Nanobody recognition of an acetyltransferase domain protein

The target is a protein annotated as containing an acetyltransferase domain, and the chain shown may be only one domain of it.

Target sequence: MKEEFIYHKADDHTSIMTSNGEGICHVAIDKIEKSCAYIYDVSVEEKHRRKGYGNKLIEEAENVARNLGANVVSLLAEKDKFTVDWYKRKGYKPLFSDEKYITLYKNI

Starting nanobody (VHH) sequence: QVQLQESGGGLVQAGGSLRLSCAVSGISVGPSYMYWYRQAPGKQRELVAIIVGSFVTKYADSAKGRFTISRDNTKNTVYLQMDNLKPEDTAVYYCNAQRGLRQYWGQGTQVTVSS

Co-folded model of the target and the binder:
């Protein structure tokens, strides 16, 4: 068995996990206005960071969002330079921020 | 058409508890990013808590271990349970929702914690 991702579809979101269990995120779409999807809780185990799992995970979350009908995604990230720069390299732009978190978006 | 209405604020003794409610219309709270912020006199508005989906919660350091954000999708309402309140928690508390790329704010509810 070697599918790259495992999916769990709940009533209000889809969870996307890497098959080795070390990366996860969630995708939700507004049931009323489906042009925007939300990606949340993107997590990759520290020892596997910088091995491309985060890139693949966010790309798959964007694909899931697109398949649900969204043309924009938004996510919440910790407001540290490494994390923010990583999302900016993926094409995300800042939307809102506070002292601890930043909301980013990307047209897909 | 999106409206957020906070309630449940008031005066409470230090060590006490309050539960704030944010009734939401015009959007579903389920998939949206829902926030509690607060603003004390003379200070900037600061994050208290975030809930996303049915299970992802995040808290400011000042709120961890004392405050709990939750939601009830059937009532389209978000809650902030505040325990072990301190005078430093005195502020106007605001509910905020993100829909798409827009943020929406309630009018706020005053919480006053007496020593």

The site spans several β-strands and their adjoining loops. The target's strands present Tyr38, Tyr40, Leu76, Phe96 and Tyr101, while its loops carry charged residues such as Asp30, Glu33, Asp41, Asp98 and Lys100. Residues are numbered sequentially along each chain, without an antibody numbering scheme.

Nothing here is measured: every structure and outcome is a prediction. Each variant is made from the baseline, the best design so far, and compared with it.

Variant 1. Gly100Ile adds a branched side chain in CDR3, where the glycine backbone hydrogen-bonds to target Tyr38. The mutation is predicted to impair binding and is dropped. No reliable bound arrangement emerges, so the cause is uncertain, but the loop may need glycine's small size or flexibility.

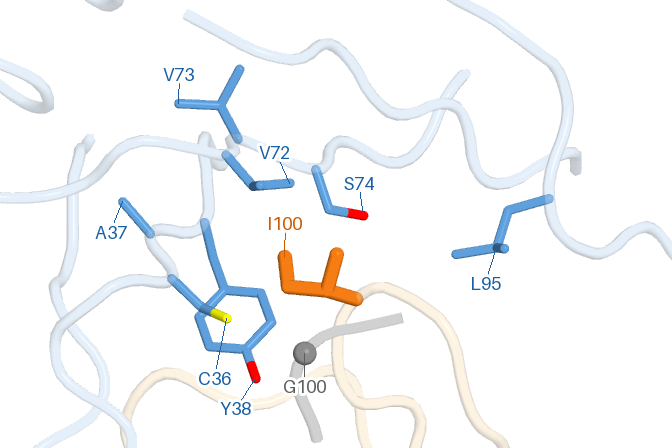
Gly100Ile near target Cys36, Tyr38, Ser74 and Leu95, with the old residue in gray, the new one in orange and the target in blue. Only one of the repeated predictions is pictured each time, with dashes for its possible hydrogen bonds; the text counts only contacts that most of the models share.

Variant 2. Gly100Ser puts a small polar side chain on the same backbone contact with target Tyr38. This variant is expected to be a weaker binder, and glycine stays. Serine bonds to target Glu33 but loses the Tyr38 bond, and binder Gln98 switches from target Ser74 to Thr103. Even a small addition seems to disturb the loop.

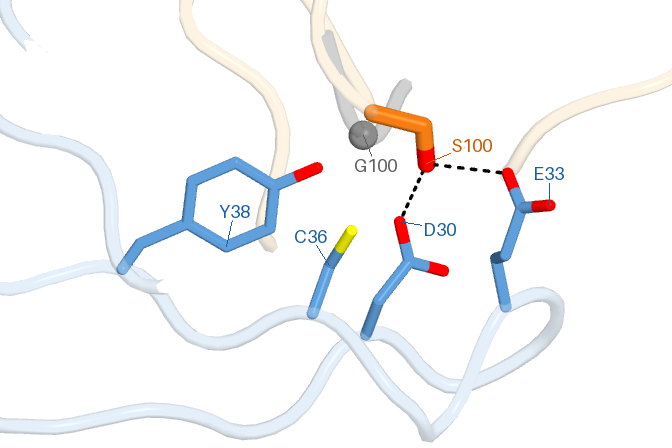
Gly100Ser with target Asp30, Glu33, Cys36 and Tyr38.

Variant 3. Tyr33Glu replaces a CDR1 ring that rests on target Tyr38, Leu75 and Leu76 and hydrogen-bonds to the backbone of Ile39 and Leu76. The change is predicted to be deleterious and is discarded. The complex cannot be modelled with confidence; a carboxylate is probably a poor substitute for a ring on this largely nonpolar patch.

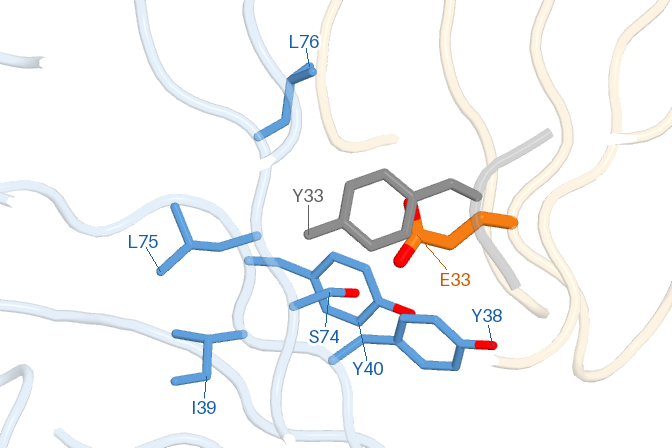
Tyr33Glu with target Tyr38, Ile39, Leu75 and Leu76.

Variant 4. Ser28Ala removes a hydroxyl from a CDR1 residue that only grazes target Ile32. The predicted effect is neutral, and the baseline stands. Alanine makes the same marginal contact, suggesting that the hydroxyl contributes little.

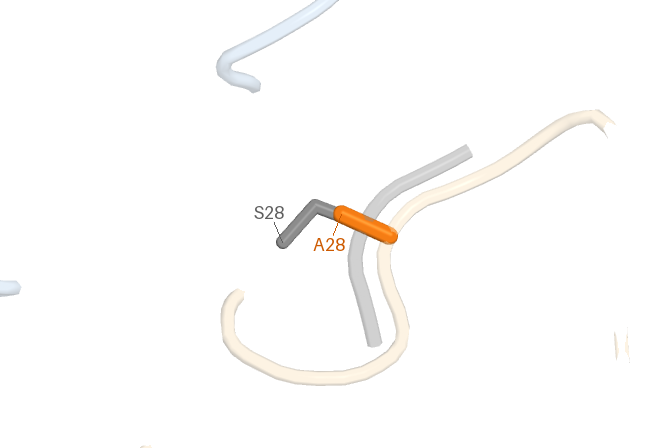
Ser28Ala, with no target residue close enough to be drawn.

Variant 5. Gly30Ser alters a CDR1 position with no consistent target contact. It is predicted to improve binding and enters the baseline. Serine hydrogen-bonds to target Asp12, binder Ser28 and Pro31 settle against target Lys31, and Pro31 also meets target Ala28. The new bond and a better-seated loop are both plausible causes.

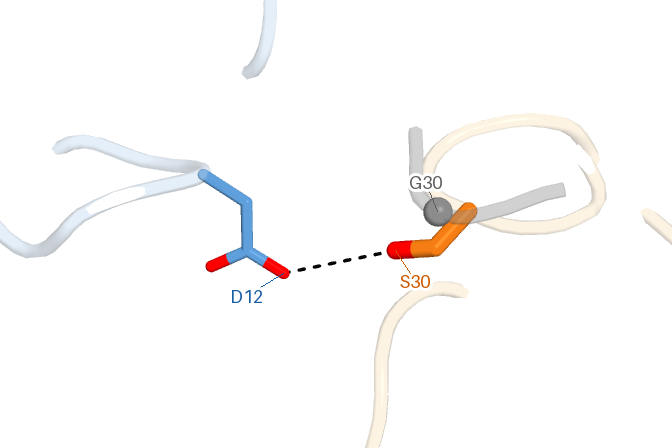
Gly30Ser with target Asp12.

Variant 6. Gln103Glu puts a negative charge on a CDR3 residue lying against target Phe96. Predicted binding is much weaker, so glutamine is retained. Glutamate still touches Phe96, but binder Tyr37 leaves that ring and binder Ser28 and Pro31 lose target Lys31. A carboxylate may be costly against an aromatic face close to the target's acidic Asp98 loop.

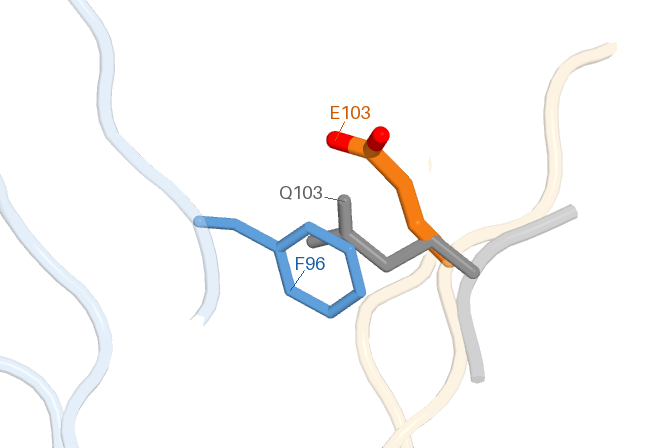
Gln103Glu with target Phe96.

Variant 7. Pro31Thr replaces a CDR1 proline that contacts target Ala28, Asp30, Lys31 and Tyr38. The variant is superior by the score and becomes the baseline. Threonine lies against target Asp12, Ala28 and Lys31, and the binder's Gly100 backbone gains a bond to target Asp30. Hydrogen bonds from binder Ser30 to target Asp12 and binder Tyr35 to target Thr103 disappear, so the contacts give no clear explanation. Releasing proline's backbone constraint may help.

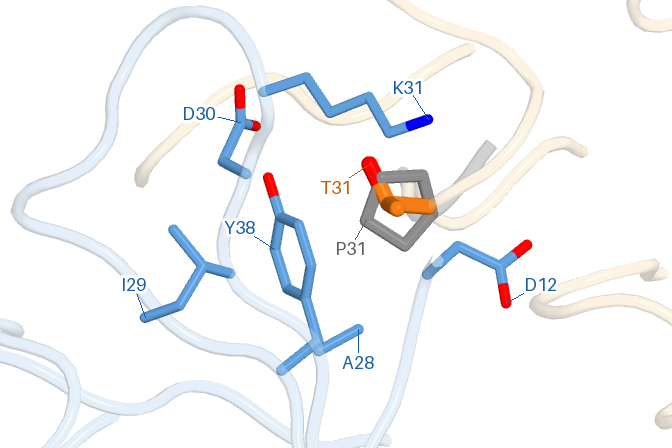
Pro31Thr with target Asp12, Ala28, Asp30, Lys31 and Tyr38.

Variant 8. Ser32Ala, Tyr33Phe, Val52Tyr and Arg102Ser are made together. Binder Ser32 brushes target Asp30 and Tyr38, and binder Arg102 brushes target Phe96. Binder Tyr33 holds its patch around target Leu76, while Val52 in CDR2 touches target Tyr40. The combination is predicted to strengthen binding, and all four are carried forward. Phe33 gives up the backbone bonds but extends its contacts to target Tyr40, Ser74 and Thr103. Tyr52 keeps target Tyr40, reaches Leu76 and bonds to Asp41, while binder Ala32 and Ser102 remain peripheral. Fuller aromatic packing is a likely reason, though this variant cannot apportion credit.

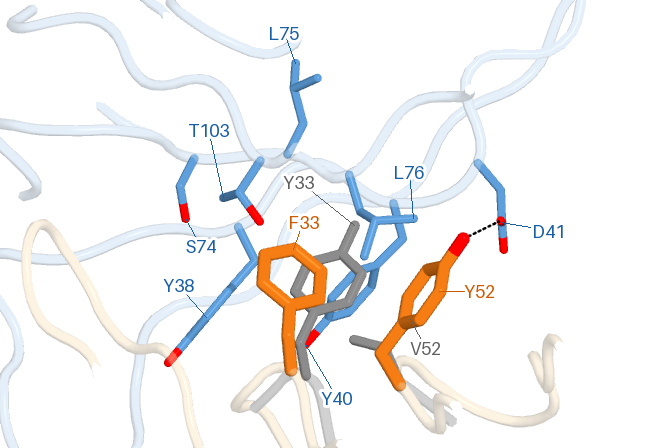
Tyr33Phe and Val52Tyr with target Tyr38, Tyr40, Asp41, Leu75 and Leu76.

Variant 9. Tyr35Asp shortens a CDR1 side chain that touches target Leu76 and hydrogen-bonds to target Thr103. The variant is expected to be a far weaker binder and is set aside. No dependable binding geometry is found. Aspartate probably lacks the reach for these contacts, and it brings a like charge toward target Asp98.

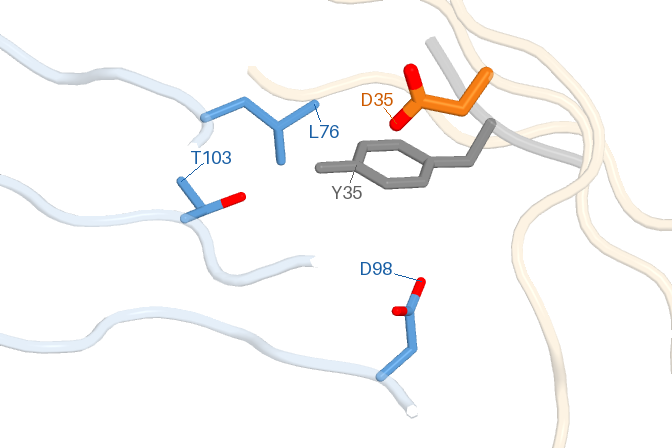
Tyr35Asp with target Leu76, Asp98 and Thr103.

Variant 10. Lys58Pro changes a CDR2 residue that lies along target Tyr101. The mutation is predicted to weaken binding and is not kept. Proline makes no lasting contact, the nanobody shifts, and binder Thr31 loses target Asp30 and Tyr38. The loss of a long side chain, or proline's strain on the backbone, could be responsible.

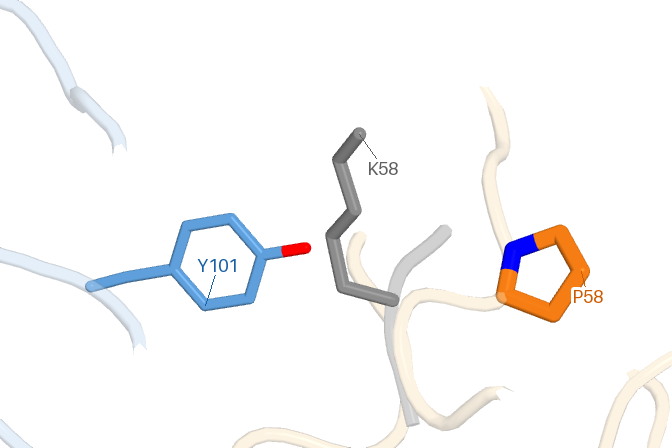
Lys58Pro with target Tyr101.

Variant 11. Ala32Pro, Ser54Asp, Tyr59Trp and Leu101Val are combined. The first three positions lightly touch target Tyr38, His13 and Lys100, respectively, while binder Leu101 rests on target Leu95 and Tyr105. The set is predicted to be strongly deleterious, and none is adopted. Val101 keeps leucine's partners, but the other three lose contact. The nanobody moves, and its Thr31 parts from target Asp30 and Tyr38. No single mutation can be blamed.

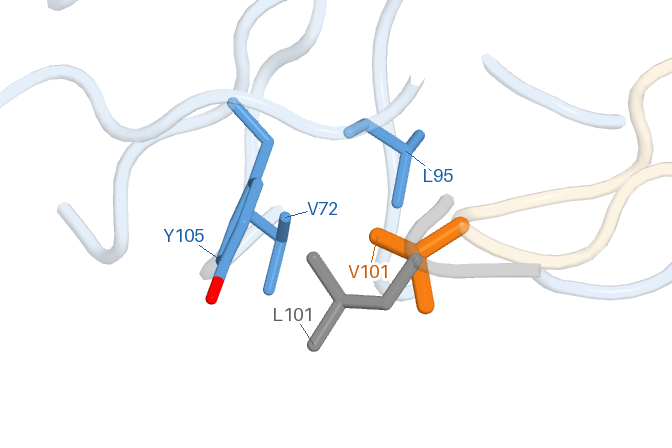
Leu101Val with target Val72, Leu95 and Tyr105.

Variant 12. Arg99Tyr replaces a CDR3 arginine that contacts target Asp30, Glu33 and Cys36 and forms a salt bridge with Asp30. The variant is markedly inferior by the score, so arginine stays. Tyrosine touches target Asp30, Glu33 and Tyr38 and bonds to the Glu33 backbone, but the salt bridge is gone. This acidic loop appears to favor a positive charge over neutral packing.

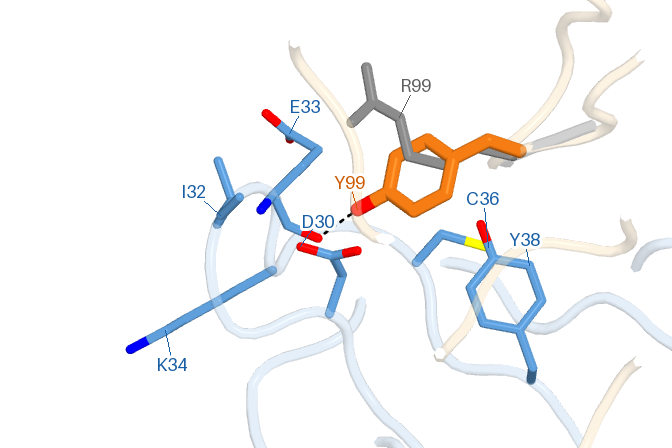
Arg99Tyr with target Asp30, Glu33, Cys36 and Tyr38.

Variant 13. Lys58Arg exchanges the basic residue lying along target Tyr101 for another. Predicted binding is essentially unchanged, and lysine remains. Arginine makes the same contact, suggesting that either long side chain can cover the ring.

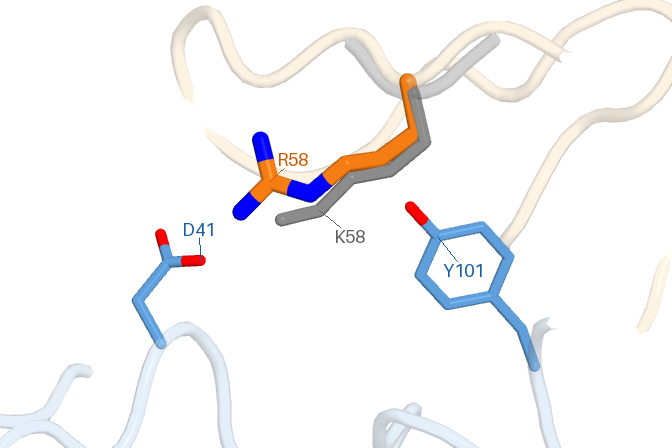
Lys58Arg with target Asp41 and Tyr101.

Variant 14. Thr31Leu, Lys58Trp, Arg99Met and Gly100Gln are introduced together. Binder Thr31 bonds to target Asp30 and, through its backbone, to Tyr40, and also touches Lys31 and Tyr38. Binder Lys58 covers target Tyr101, binder Arg99 pairs with target Asp30, and binder Gly100 skims target Cys36, Ser74 and Leu95. The set is predicted to impair binding severely and is rejected. No credible complex emerges. Removing the arginine and filling the glycine position echo earlier losses, but the individual effects cannot be separated.

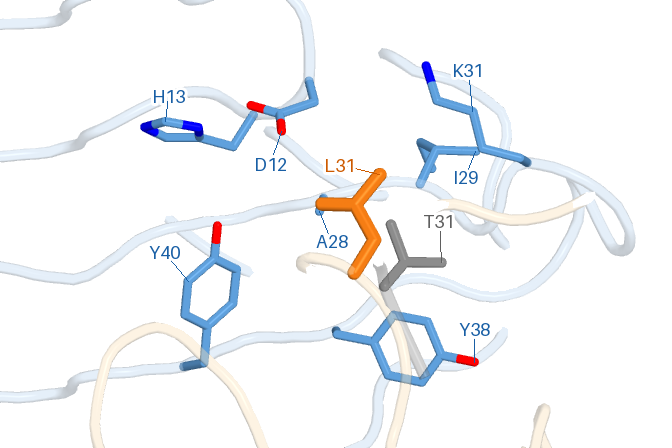
Thr31Leu with target Ala28, Lys31, Tyr38 and Tyr40.

Variant 15. Ser102Thr adds a methyl group to a CDR3 residue at the fringe of target Phe96. The mutation is predicted to be neutral and is not taken up. Threonine is just as peripheral, which probably explains the tolerance, although binder Tyr37 loses its bond to target Asp98.

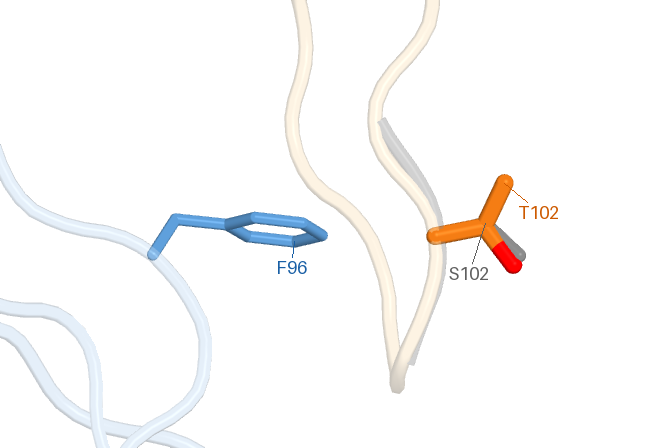
Ser102Thr with target Phe96.

Variant 16. Val56Thr swaps a methyl for a hydroxyl on a CDR2 residue in faint contact with target Asp41. The variant is expected to be a stronger binder and becomes the baseline. Threonine sits against Asp41 and hydrogen-bonds to it. Since the two side chains have nearly the same shape, giving the carboxylate a donor is the likely benefit.

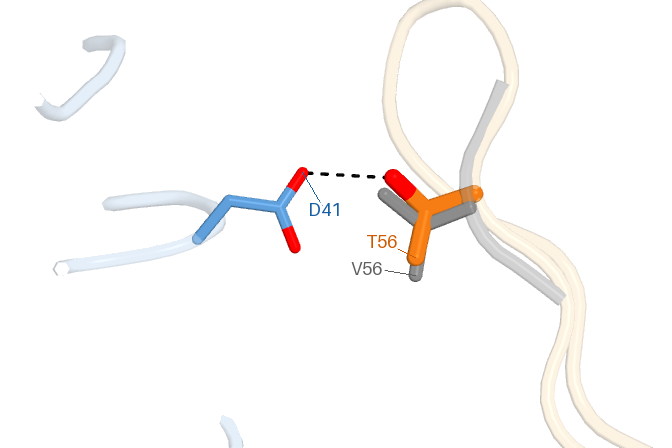
Val56Thr with target Asp41.

Variant 17. Tyr52Val restores the starting residue where tyrosine contacts target Tyr40, Asp41 and Leu76 and bonds to Asp41. The reversal is predicted to weaken binding, so tyrosine is kept. Valine reaches only Tyr40, while binder Phe33 loses target Leu76 and binder Thr56 no longer packs against target Asp41. This isolates a contribution from Tyr52, which seems to support its neighbors as well.

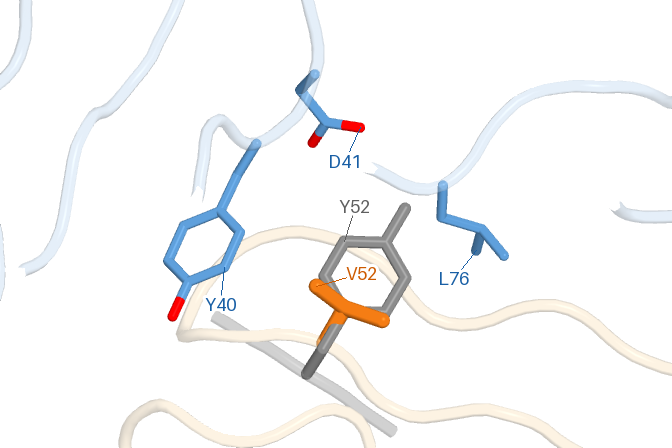
Tyr52Val with target Tyr40, Asp41 and Leu76.

Variant 18. Ala32Ser, Phe33Tyr, Tyr52His and Arg99Tyr are made at once. Binder Ala32 grazes target Tyr38 and Tyr40, binder Phe33 and Tyr52 share target Tyr40 and Leu76, and binder Arg99 pairs with target Asp30. The combination is predicted to be highly deleterious, and the baseline holds. Ser32 stays marginal, Tyr33 regains a bond to the target's Leu76 backbone but loses Tyr40 and Ser74, and His52 misses target Asp41 and Leu76. Tyr99 forfeits the salt bridge, and binder Thr31 loses its hydrogen bonds. Arg99Tyr was costly alone and may account for much of the decline.

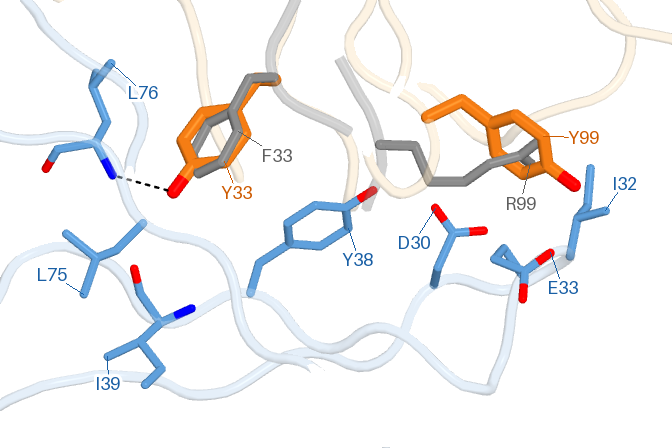
Phe33Tyr and Arg99Tyr with target Asp30, Glu33, Tyr38, Leu75 and Leu76.

The best design overall is variant 16, carrying Gly30Ser, Pro31Thr, Ser32Ala, Tyr33Phe, Val52Tyr, Val56Thr and Arg102Ser. It is expected to be a far stronger binder than the starting nanobody, and its interface is modelled with confidence.

Final nanobody sequence: QVQLQESGGGLVQAGGSLRLSCAVSGISVSTAFMYWYRQAPGKQRELVAIIYGSFTTKYADSAKGRFTISRDNTKNTVYLQMDNLKPEDTAVYYCNAQRGLSQYWGQGTQVTVSS

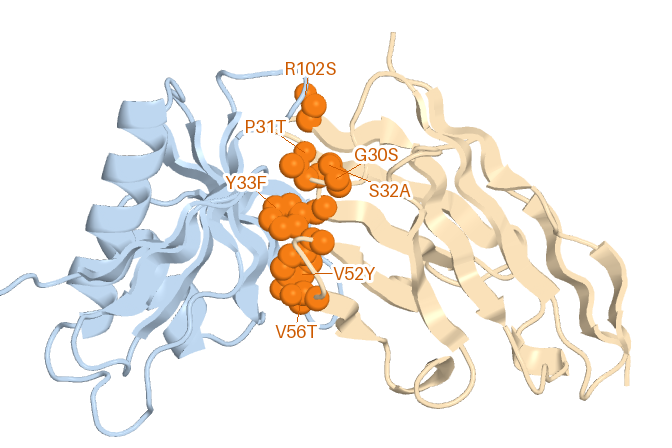
The final complex, with the target in pale blue, the binder in pale orange and the side chains that differ from the start as orange spheres.

For this target, the predictions favor an aromatic center bordered by partners for its acidic loops. Binder Phe33 and Tyr52 cover the patch around target Tyr38, Tyr40 and Leu76, and binder Tyr35 reaches target Thr103. Target Asp41 is best served by hydroxyl donors at binder positions 52 and 56, and target Asp30 by binder Arg99 and Thr31. Serine is preferred to glycine at binder position 30, although its bond to target Asp12 does not persist.

The predictions also favor a long side chain, lysine or arginine, at binder position 58 against target Tyr101, and neutral glutamine at binder position 103 against target Phe96. Binder positions 28 and 102 tolerate the small changes tried. They disfavor acidic residues at binder positions 33, 35 and 103, proline at 58, valine at 52, loss of the positive charge at 99, and every side chain tried in place of Gly100.